The target is a predicted transcriptional regulator from Providencia: MKNQMVILRVKDVISRLKIGKSTLYDWLNHKSPRFKGDFPRPVKISETMVGWLEDEINNWLETKKNKRG

The starting binder is an antibody Fv: VH: QVQLQQSGPRLVRPSQTLSLTCAISGDSINDDVMFWSWIRQSPSRGLEWLGRTDADDPNMNDYAVSVKSRITVNPDTSRNQFTLQLNSVTPEDTALYYCARDNPPLTRNQDSLFDYWGQGTLVTVSS VL: QSALTQPASVSGSPGQSITISCTGTSSDVGDLDDVNWYQQHPDKAPKVLLYEVSKRRSGVSSRFSGSKSGNTASLTISGLQAEDQADYHCSSQLNSETTVFGGGTKLTVL

Co-folded model of the target and the binder:
């Protein structure tokens, strides 16, 4: 059974999704016109370290595949 | 401990370019989370955020509308520093200039928090 | 005119409590749930006191507290001390890319 707990850092997420850091932050910010309420929220590991569960990022991408229509 | 040390000229003539440098110690300009900002302060306008750089992608820098046509903020990763260039200055650009680390929490309420500041550089624009 | 309005000055005596307001003057600043407060002593750079309205930066005295009601955020300093004499600035985001500051409040300790 494979290990499911892979943590992606900010740089991993922006590289994987091919977006800029400012775009990722806009997706998380409810004041942004580009806010994405369905985008996974990061886990705060320490005062200066955040990350995403890889499975949650992959799951979000699966929802986008289902809408290609 | 994070420290920001500023340098640059204090007198600039009208129509010239204002250039300042901010050297970072105790952190990396490539910090995964951080942005790096310039802020100025004058009696007439108070504190005014000017712009910021994302050292990973300078094409995604952000600038205040009031200066957007004249400003550039550039990272220099090899020297762990970033610069402000403000073109075509007028006496209204006379101010105390600060660099600051922009440490936004990546939580539900994303906001900009300027948690470390440079010592300030008073720049006078005058003939 | 800033999108955030602060009183120009506030005064109080040692031991008293004082409150400094920060009022949104534009719908663009929204509900002010992201207000930060900075303290600035003469000839010094600002330093963070509070963020996200009421959260204190590590090392900041519990005499500093923050709140909001409607379109106004407030910084309260209890047990006023001489070293609290400084300028105080609030900030908020207009959007994900732009930060605005209030005009600043000079606190005089009598």
């Amino acid at each position: 059974m494979k290990n499911q707990m892979v943590i992606l850092r900010v740089k991993d997420v922006i590289s994987r999704l091919k977006i800029g850091k400012s775009t990722l932050y806009d997706w998380l910010n409810h004041k942004s016109p580009r806010f994405k309420g369905d985008f996974p929220r990061p886990v705060k590991i320490s005062e200066t370290m955040v990350g995403w569960l890889e499975d949650e990022i992959n799951n979000w991408l699966e929802t986008k595949k289902n809408k290609r229509g | 401990q994070v420290q920001l040390q500023q340098s640059g000229p204090r007198l600039v003539r009208p129509s010239q370019t204002l250039s300042l440098t901010c050297a970072i110690s105790g952190d990396s300009i490539n910090d995964d989370v951080m942005f790096w900002s310039w802020i100025r302060q004058s009696p007439s306008r108070g504190l005014e955020w000017l712009g910021r750089t994302d050292a990973d992608d300078p094409n995604m820098n952000d600038y205040a509308v009031s200066v957007k046509s004249r400003i550039t903020v550039n990272p220099d990763t090899s020297r762990n520093q970033f610069t402000l260039q403000l073109n075509s200055v007028t006496p209204e650009d006379t101010a105390l200039y600060y660099c600051a680390r922009d440490n936004p929490p990546l939580t539900r309420n994303q906001d900009s928090l300027f948690d470390y500041w440079g010592q300030g550089t008073l720049v006078t624009v005058s003939s | 005119q800033s999108a955030l309005t602060q009183p120009a000055s506030v005064s109080g005596s040692p031991g008293q409590s004082i409150t400094i307001s920060c009022t949104g003057t534009s719908s663009d600043v929204g509900d002010l749930d992201d207000v930060n407060w900075y303290q600035q002593h003469p000839d010094k750079a600002p330093k963070v006191l509070l963020y996200e309205v009421s959260k204190r930066r590590s090392g900041v005295s519990s005499r500093f507290s923050g709140s909001k009601s409607g379109n106004t955020a407030s910084l309260t300093i209890s047990g006023l001390q001489a070293e609290d004499q400084a300028d105080y600035h609030c900030s908020s985001q207009l959007n994900s890319e732009t930060t605005v500051f209030g005009g600043g409040t000079k606190l005089t300790v009598l």

The site spans the target's helical residues K11, K21, S22, Y25 and D26, loop residues R9, N29 to S32 and R41, and strand residues K44 and V50. Numbering is sequential along each chain, with no antibody scheme. Antibody residues are labelled heavy-chain or light-chain, and unlabelled residues are the target's. The structures are computed, so read every effect on binding as a prediction. Each design is built on and compared with the template, the best design so far.

Problem: What is the predicted effect of heavy-chain D31Y and D56G on binding?

Solution: Negative. In the template, heavy-chain D31 only grazes K21, while heavy-chain D56 forms a salt bridge with K11. Glycine cannot keep that bridge, but the design has no reliable pose, and neither mutation can be blamed alone.

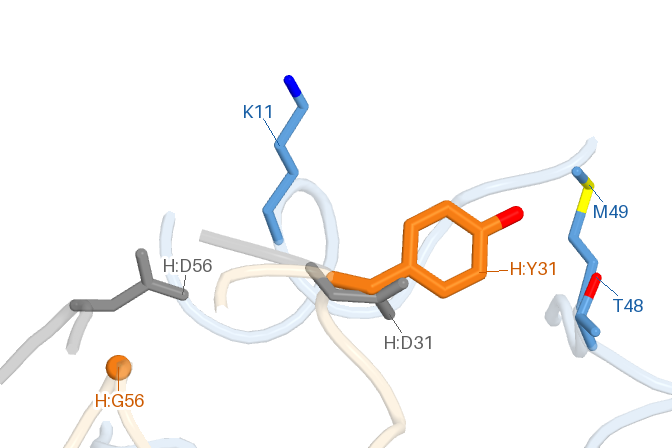
Heavy-chain D31Y and D56G near K11, T48 and M49, with old side chains gray, new ones orange and target residues blue. The close-ups each come from a single predicted structure, whose polar contacts are dashed; the discussion ignores those that don't recur across predictions.

Problem: Would heavy-chain N109L with light-chain Q93D make predicted binding weaker or stronger?

Solution: Probably neither, so the template stays. The leucine trades a hydrogen bond to H30 for packing against Y25, and the aspartate loses the glutamine's bonds to N29 and K31. The pose shifts, and gains elsewhere may offset the losses.

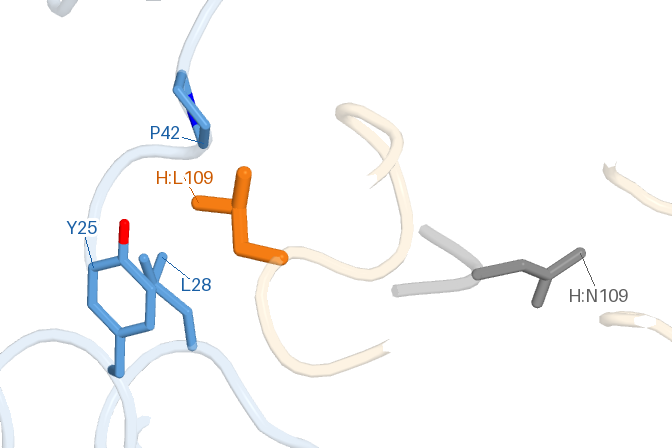
Heavy-chain N109L near Y25, L28 and P42, with the old binder overlaid on the new pose.

Problem: After heavy-chain D32N, D56T and N109G and light-chain D34E, how well is the antibody expected to bind?

Solution: Probably less well. The original residues contact R9, K11, H30 and K31, respectively. The new pose is uncertain, though removing two acids that face basic residues is a plausible cost.

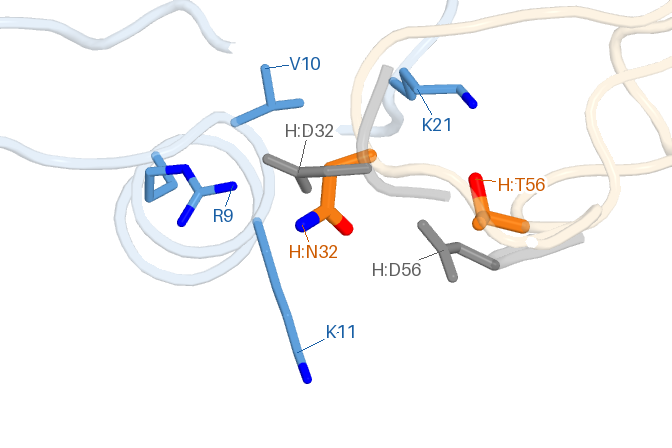
Heavy-chain D32N and D56T near R9, K11 and K21.

Problem: What is the predicted effect of heavy-chain D56W and L106E?

Solution: Negative. One mutation removes the acid paired with K11, and the other puts a charge where leucine lies against Y25 and V50. Both look unfavorable, but there is no dependable pose to confirm either reason.

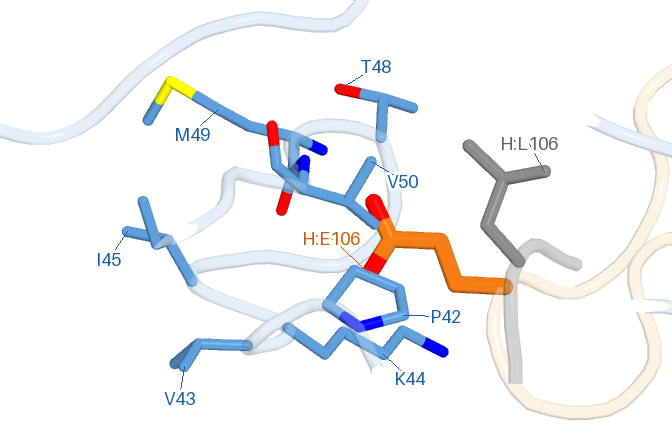
Heavy-chain L106E, overlaid on the earlier pose, near P42, K44 and V50.

Problem: Would heavy-chain T107E with light-chain Q93W weaken or strengthen modelled binding?

Solution: Probably neither. The glutamate loses a backbone hydrogen bond to R41, while the tryptophan gives up a bond to N29 and packs against K31. Neither mutation is kept.

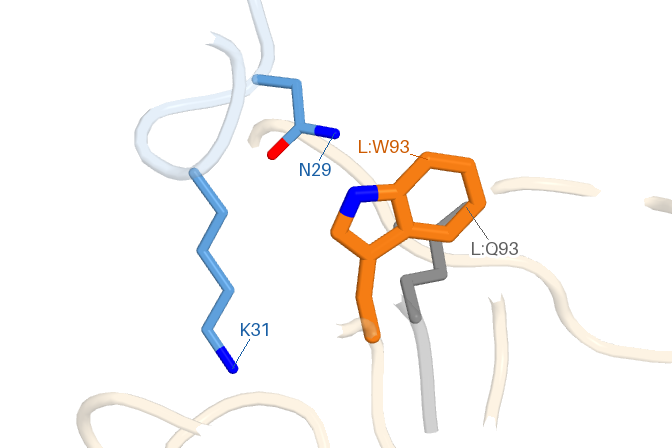
Light-chain Q93W beside N29 and K31.

Problem: After heavy-chain D32V and F35H, how well is the antibody predicted to bind?

Solution: Probably far less well. In the template, the aspartate pairs with R9 and rests against V10 and K11, and the phenylalanine covers K21, S22 and Y25. Disturbing both patches may be too much, though the design cannot be placed with confidence.

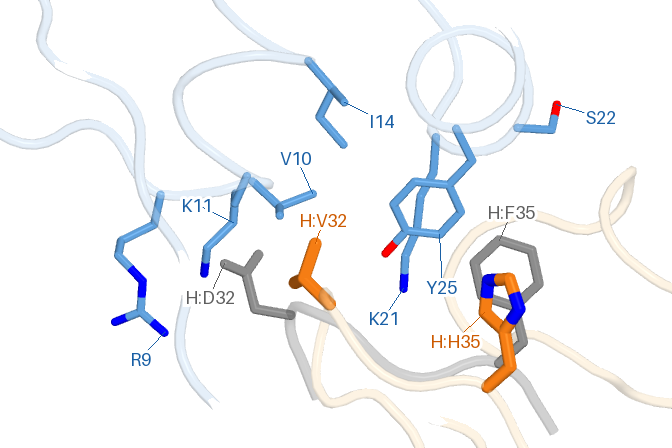
Heavy-chain D32V and F35H near R9, K11, K21 and Y25.

Problem: What is the computed effect of heavy-chain Q110F and light-chain E97R on binding?

Solution: Positive, and this design becomes the template. As the pose shifts, heavy-chain position 110 moves from N29 to Y25, an aromatic partner for its new ring. Light-chain R97 turns a repulsion with D26 into a salt bridge, although the old bridge to R34 becomes a meeting of like charges. Either mutation could supply the gain.

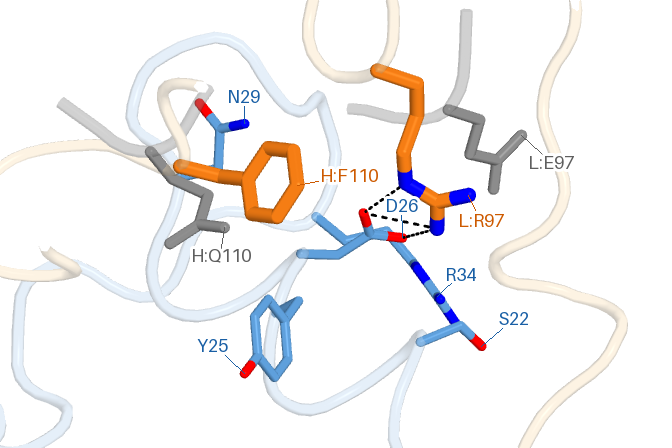
Light-chain E97R and heavy-chain Q110F near Y25, D26, N29 and R34.

Problem: Would heavy-chain F35G and P105V with light-chain V29T and S96N make predicted binding weaker or stronger?

Solution: Stronger, most likely, and all four enter the template. Heavy-chain V105 packs against T48 and V50, where proline only brushes V50. Light-chain N96 adds a hydrogen bond to D26, and light-chain T29 keeps a backbone bond to K31. Together the gains apparently outweigh losing the phenylalanine's contact with K21 and Y25.

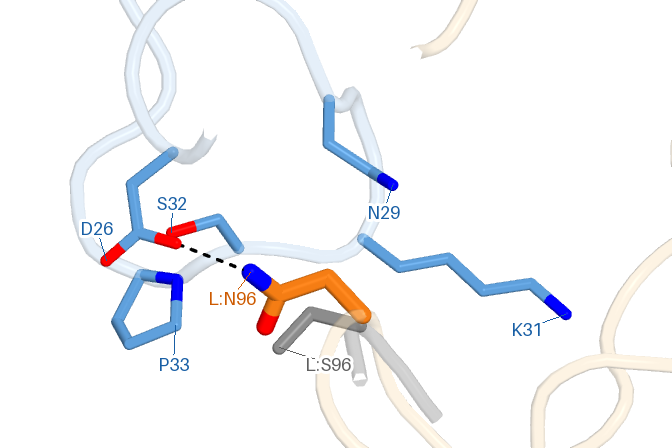
Light-chain S96N near D26, N29, K31 and S32.

Problem: After heavy-chain V33D and light-chain Y51Q, how well is the antibody expected to bind?

Solution: Probably less well. The aspartate gains a salt bridge with R9 but loses the valine's packing on V10, which may matter more. The light-chain mutation, in the framework, removes only a glancing contact with K44.

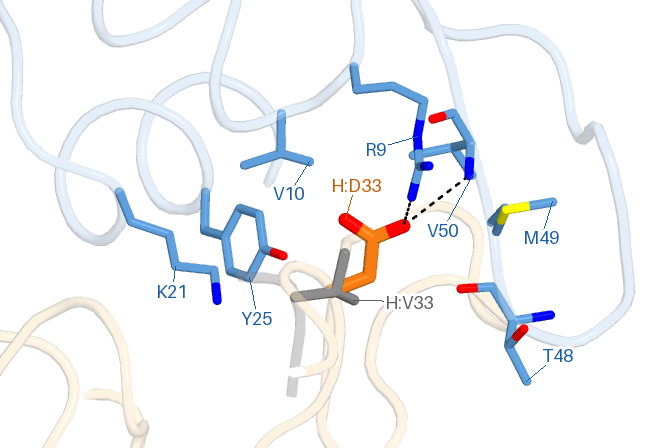
Heavy-chain V33D near R9, V10 and Y25.

Problem: What is the predicted effect of heavy-chain R108W and light-chain R97L?

Solution: Neutral, so the template stays. The tryptophan replaces a like charge beside R41 with packing. The leucine loses both the D26 bridge and the R34 repulsion, settling against K31 and S32. These trades may cancel.

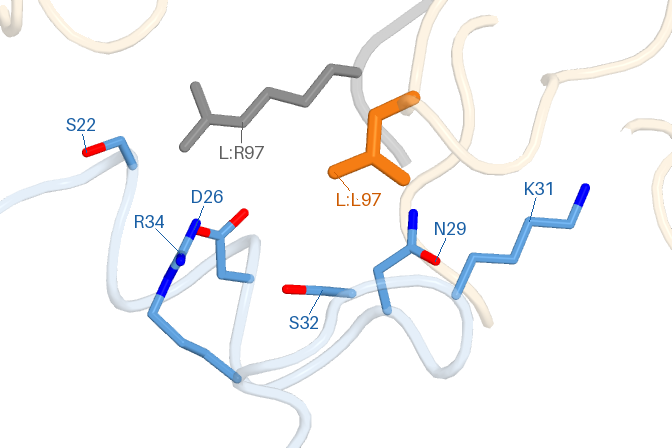
Light-chain R97L near D26, K31, S32 and R34.

Problem: Would heavy-chain G35L with light-chain N96S weaken or strengthen modelled binding?

Solution: Strengthen it, most likely, and both join the template. The leucine just reaches K21 and Y25, where glycine makes no lasting contact, and heavy-chain M34 regains a backbone bond to K21. The restored serine loses the D26 bond but stays against N29 and S32. These modest changes do not clearly explain the gain.

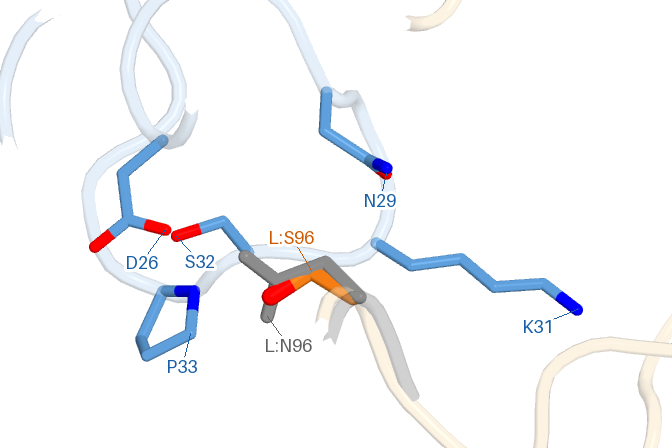
Light-chain N96S near D26, N29 and S32.

Problem: After heavy-chain D57Q and R108Y and light-chain S96T and R97M, how well is the antibody predicted to bind?

Solution: Probably about as well, and the template stays. The glutamine bonds to G20 in place of K21 and S22, and the tyrosine packs and bonds with R41. On the light chain, threonine loses contact with N29 and S32, while methionine covers them and gives up the D26 bridge.

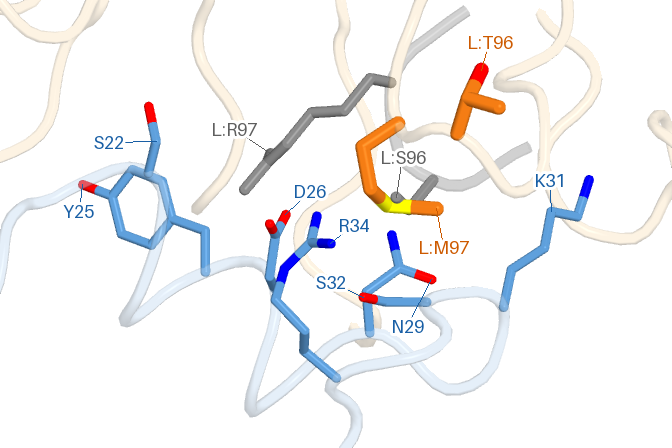
Light-chain R97M and S96T near D26, N29 and S32.

Problem: What is the computed effect of heavy-chain D32I and F110G on binding?

Solution: Strongly negative. The isoleucine packs against V10 and K11 but cannot pair with R9. The glycine leaves only a backbone bond to N29 in place of a ring against Y25, L28 and P42. That lost packing is a likely cost, though the mutations are not separated.

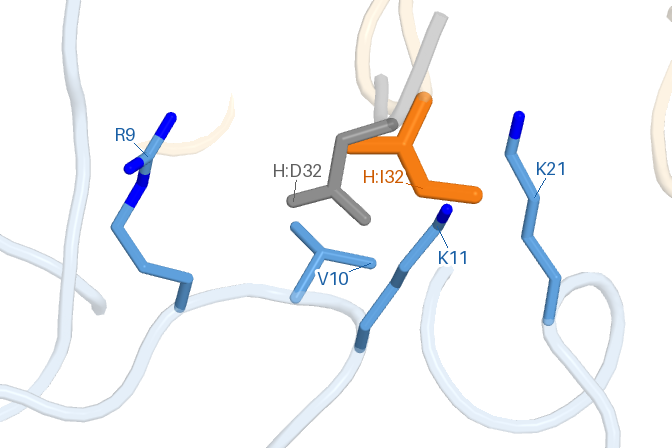
Heavy-chain D32I near R9, V10, K11 and K21.

Problem: Would heavy-chain L106I and N109L with light-chain Q93Y and T98Y make predicted binding weaker or stronger?

Solution: Weaker, most likely. Heavy-chain L109 loses the asparagine's hydrogen bonds to N29 and H30, while contacts at the other three positions are unchanged. The same mutation appears in an earlier neutral design, so any cost seems to depend on context.

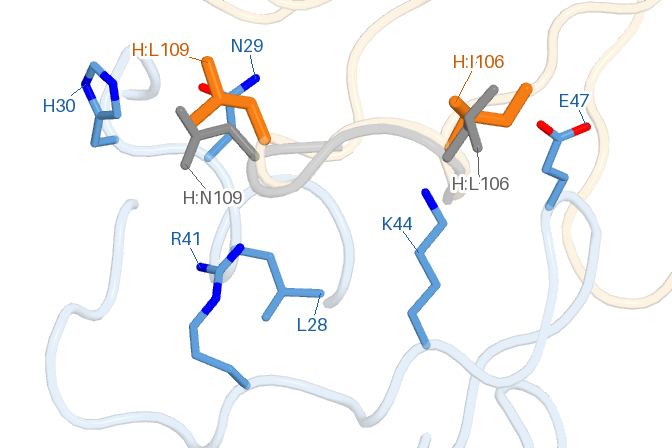
Heavy-chain N109L and L106I near N29, H30, K44 and E47.

Problem: After heavy-chain D32Y, L35D and D56G and light-chain R97S, how well is the antibody expected to bind?

Solution: Probably about as well, so nothing carries forward. The bridges to R9 and D26 go, but heavy-chain D35 forms one with K21 and heavy-chain Y32 packs against K11 and I14, perhaps compensating. Heavy-chain D56 hardly reaches K11 in this template, so glycine removes little contact.

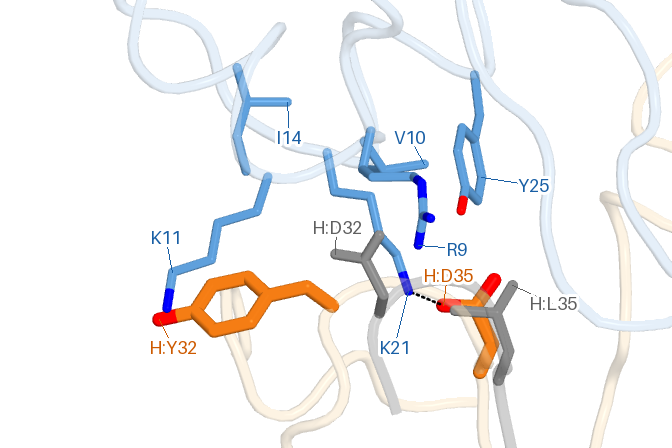
Heavy-chain D32Y and L35D near R9, K11, I14 and K21.

Problem: What is the predicted effect of heavy-chain N59D and V105I?

Solution: Neutral. Heavy-chain position 59 skims S22 either way. The isoleucine extends the packing on T48 and V50 to E47 and M49 without evident benefit, and the template stays.

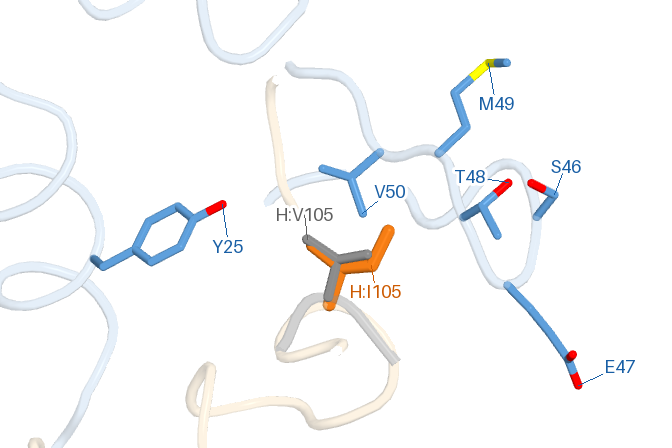
Heavy-chain V105I near E47, T48, M49 and V50.

Problem: Would heavy-chain D56N and D111F weaken or strengthen modelled binding?

Solution: Probably neither, and they are not kept. Heavy-chain position 56 remains peripheral. The phenylalanine exchanges a hydrogen bond to N29 for packing along N29, H30 and K31, while heavy-chain N109 loses its bonds to that loop.

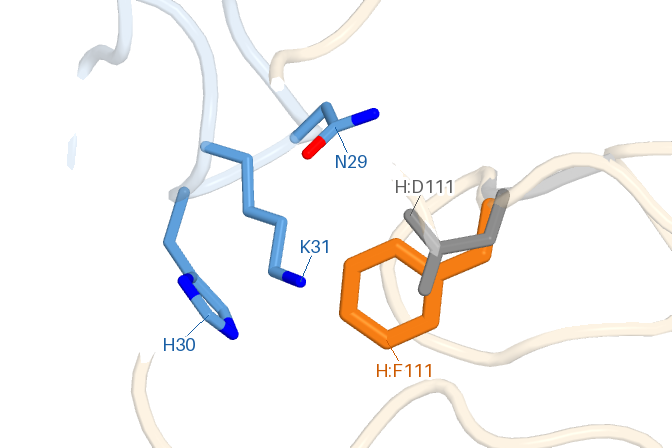
Heavy-chain D111F beside N29, H30 and K31.

The best design overall carries heavy-chain F35L, P105V and Q110F with light-chain V29T and E97R. It is predicted to bind far better than the start, through a confidently modelled interface.

Its sequence is: VH: QVQLQQSGPRLVRPSQTLSLTCAISGDSINDDVMLWSWIRQSPSRGLEWLGRTDADDPNMNDYAVSVKSRITVNPDTSRNQFTLQLNSVTPEDTALYYCARDNPVLTRNFDSLFDYWGQGTLVTVSS VL: QSALTQPASVSGSPGQSITISCTGTSSDTGDLDDVNWYQQHPDKAPKVLLYEVSKRRSGVSSRFSGSKSGNTASLTISGLQAEDQADYHCSSQLNSRTTVFGGGTKLTVL

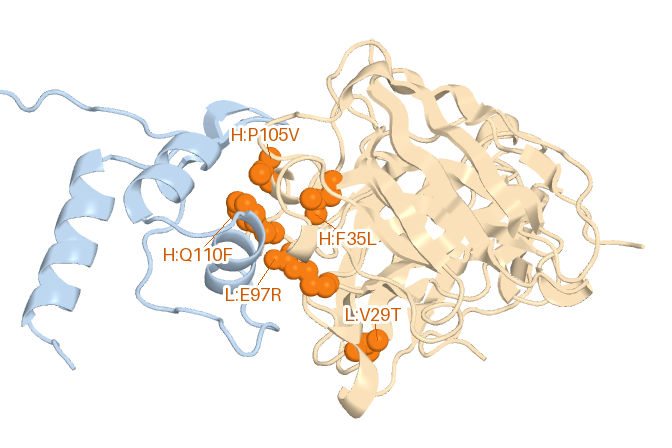
The final complex, with the target pale blue, the binder pale orange and side chains that differ from the start as orange spheres.

The predictions favor a binder that combines hydrophobic packing with matched charges. The packing comes from an aromatic ring at heavy-chain 110 against Y25, L28 and P42, and a branched side chain at heavy-chain 105 against T48 and V50. Heavy-chain V33 and M60 add contact with V10 and Y25, respectively. Acids at heavy-chain 32 and 54 and light-chain 34 meet R9, K21 and K31, while arginines at light-chain 57 and 97 meet E47 and D26. Polar side chains at heavy-chain 109 and 111 hydrogen-bond to H30 and N29.

Because every design combines mutations, these preferences are inferences, and the R9 and D26 bridges appear replaceable when other contacts form. The predictions argue against stripping the ring from heavy-chain 110, putting acids at the hydrophobic heavy-chain positions 33 and 106, or removing acids that pair with the target's basic residues without supplying new contacts.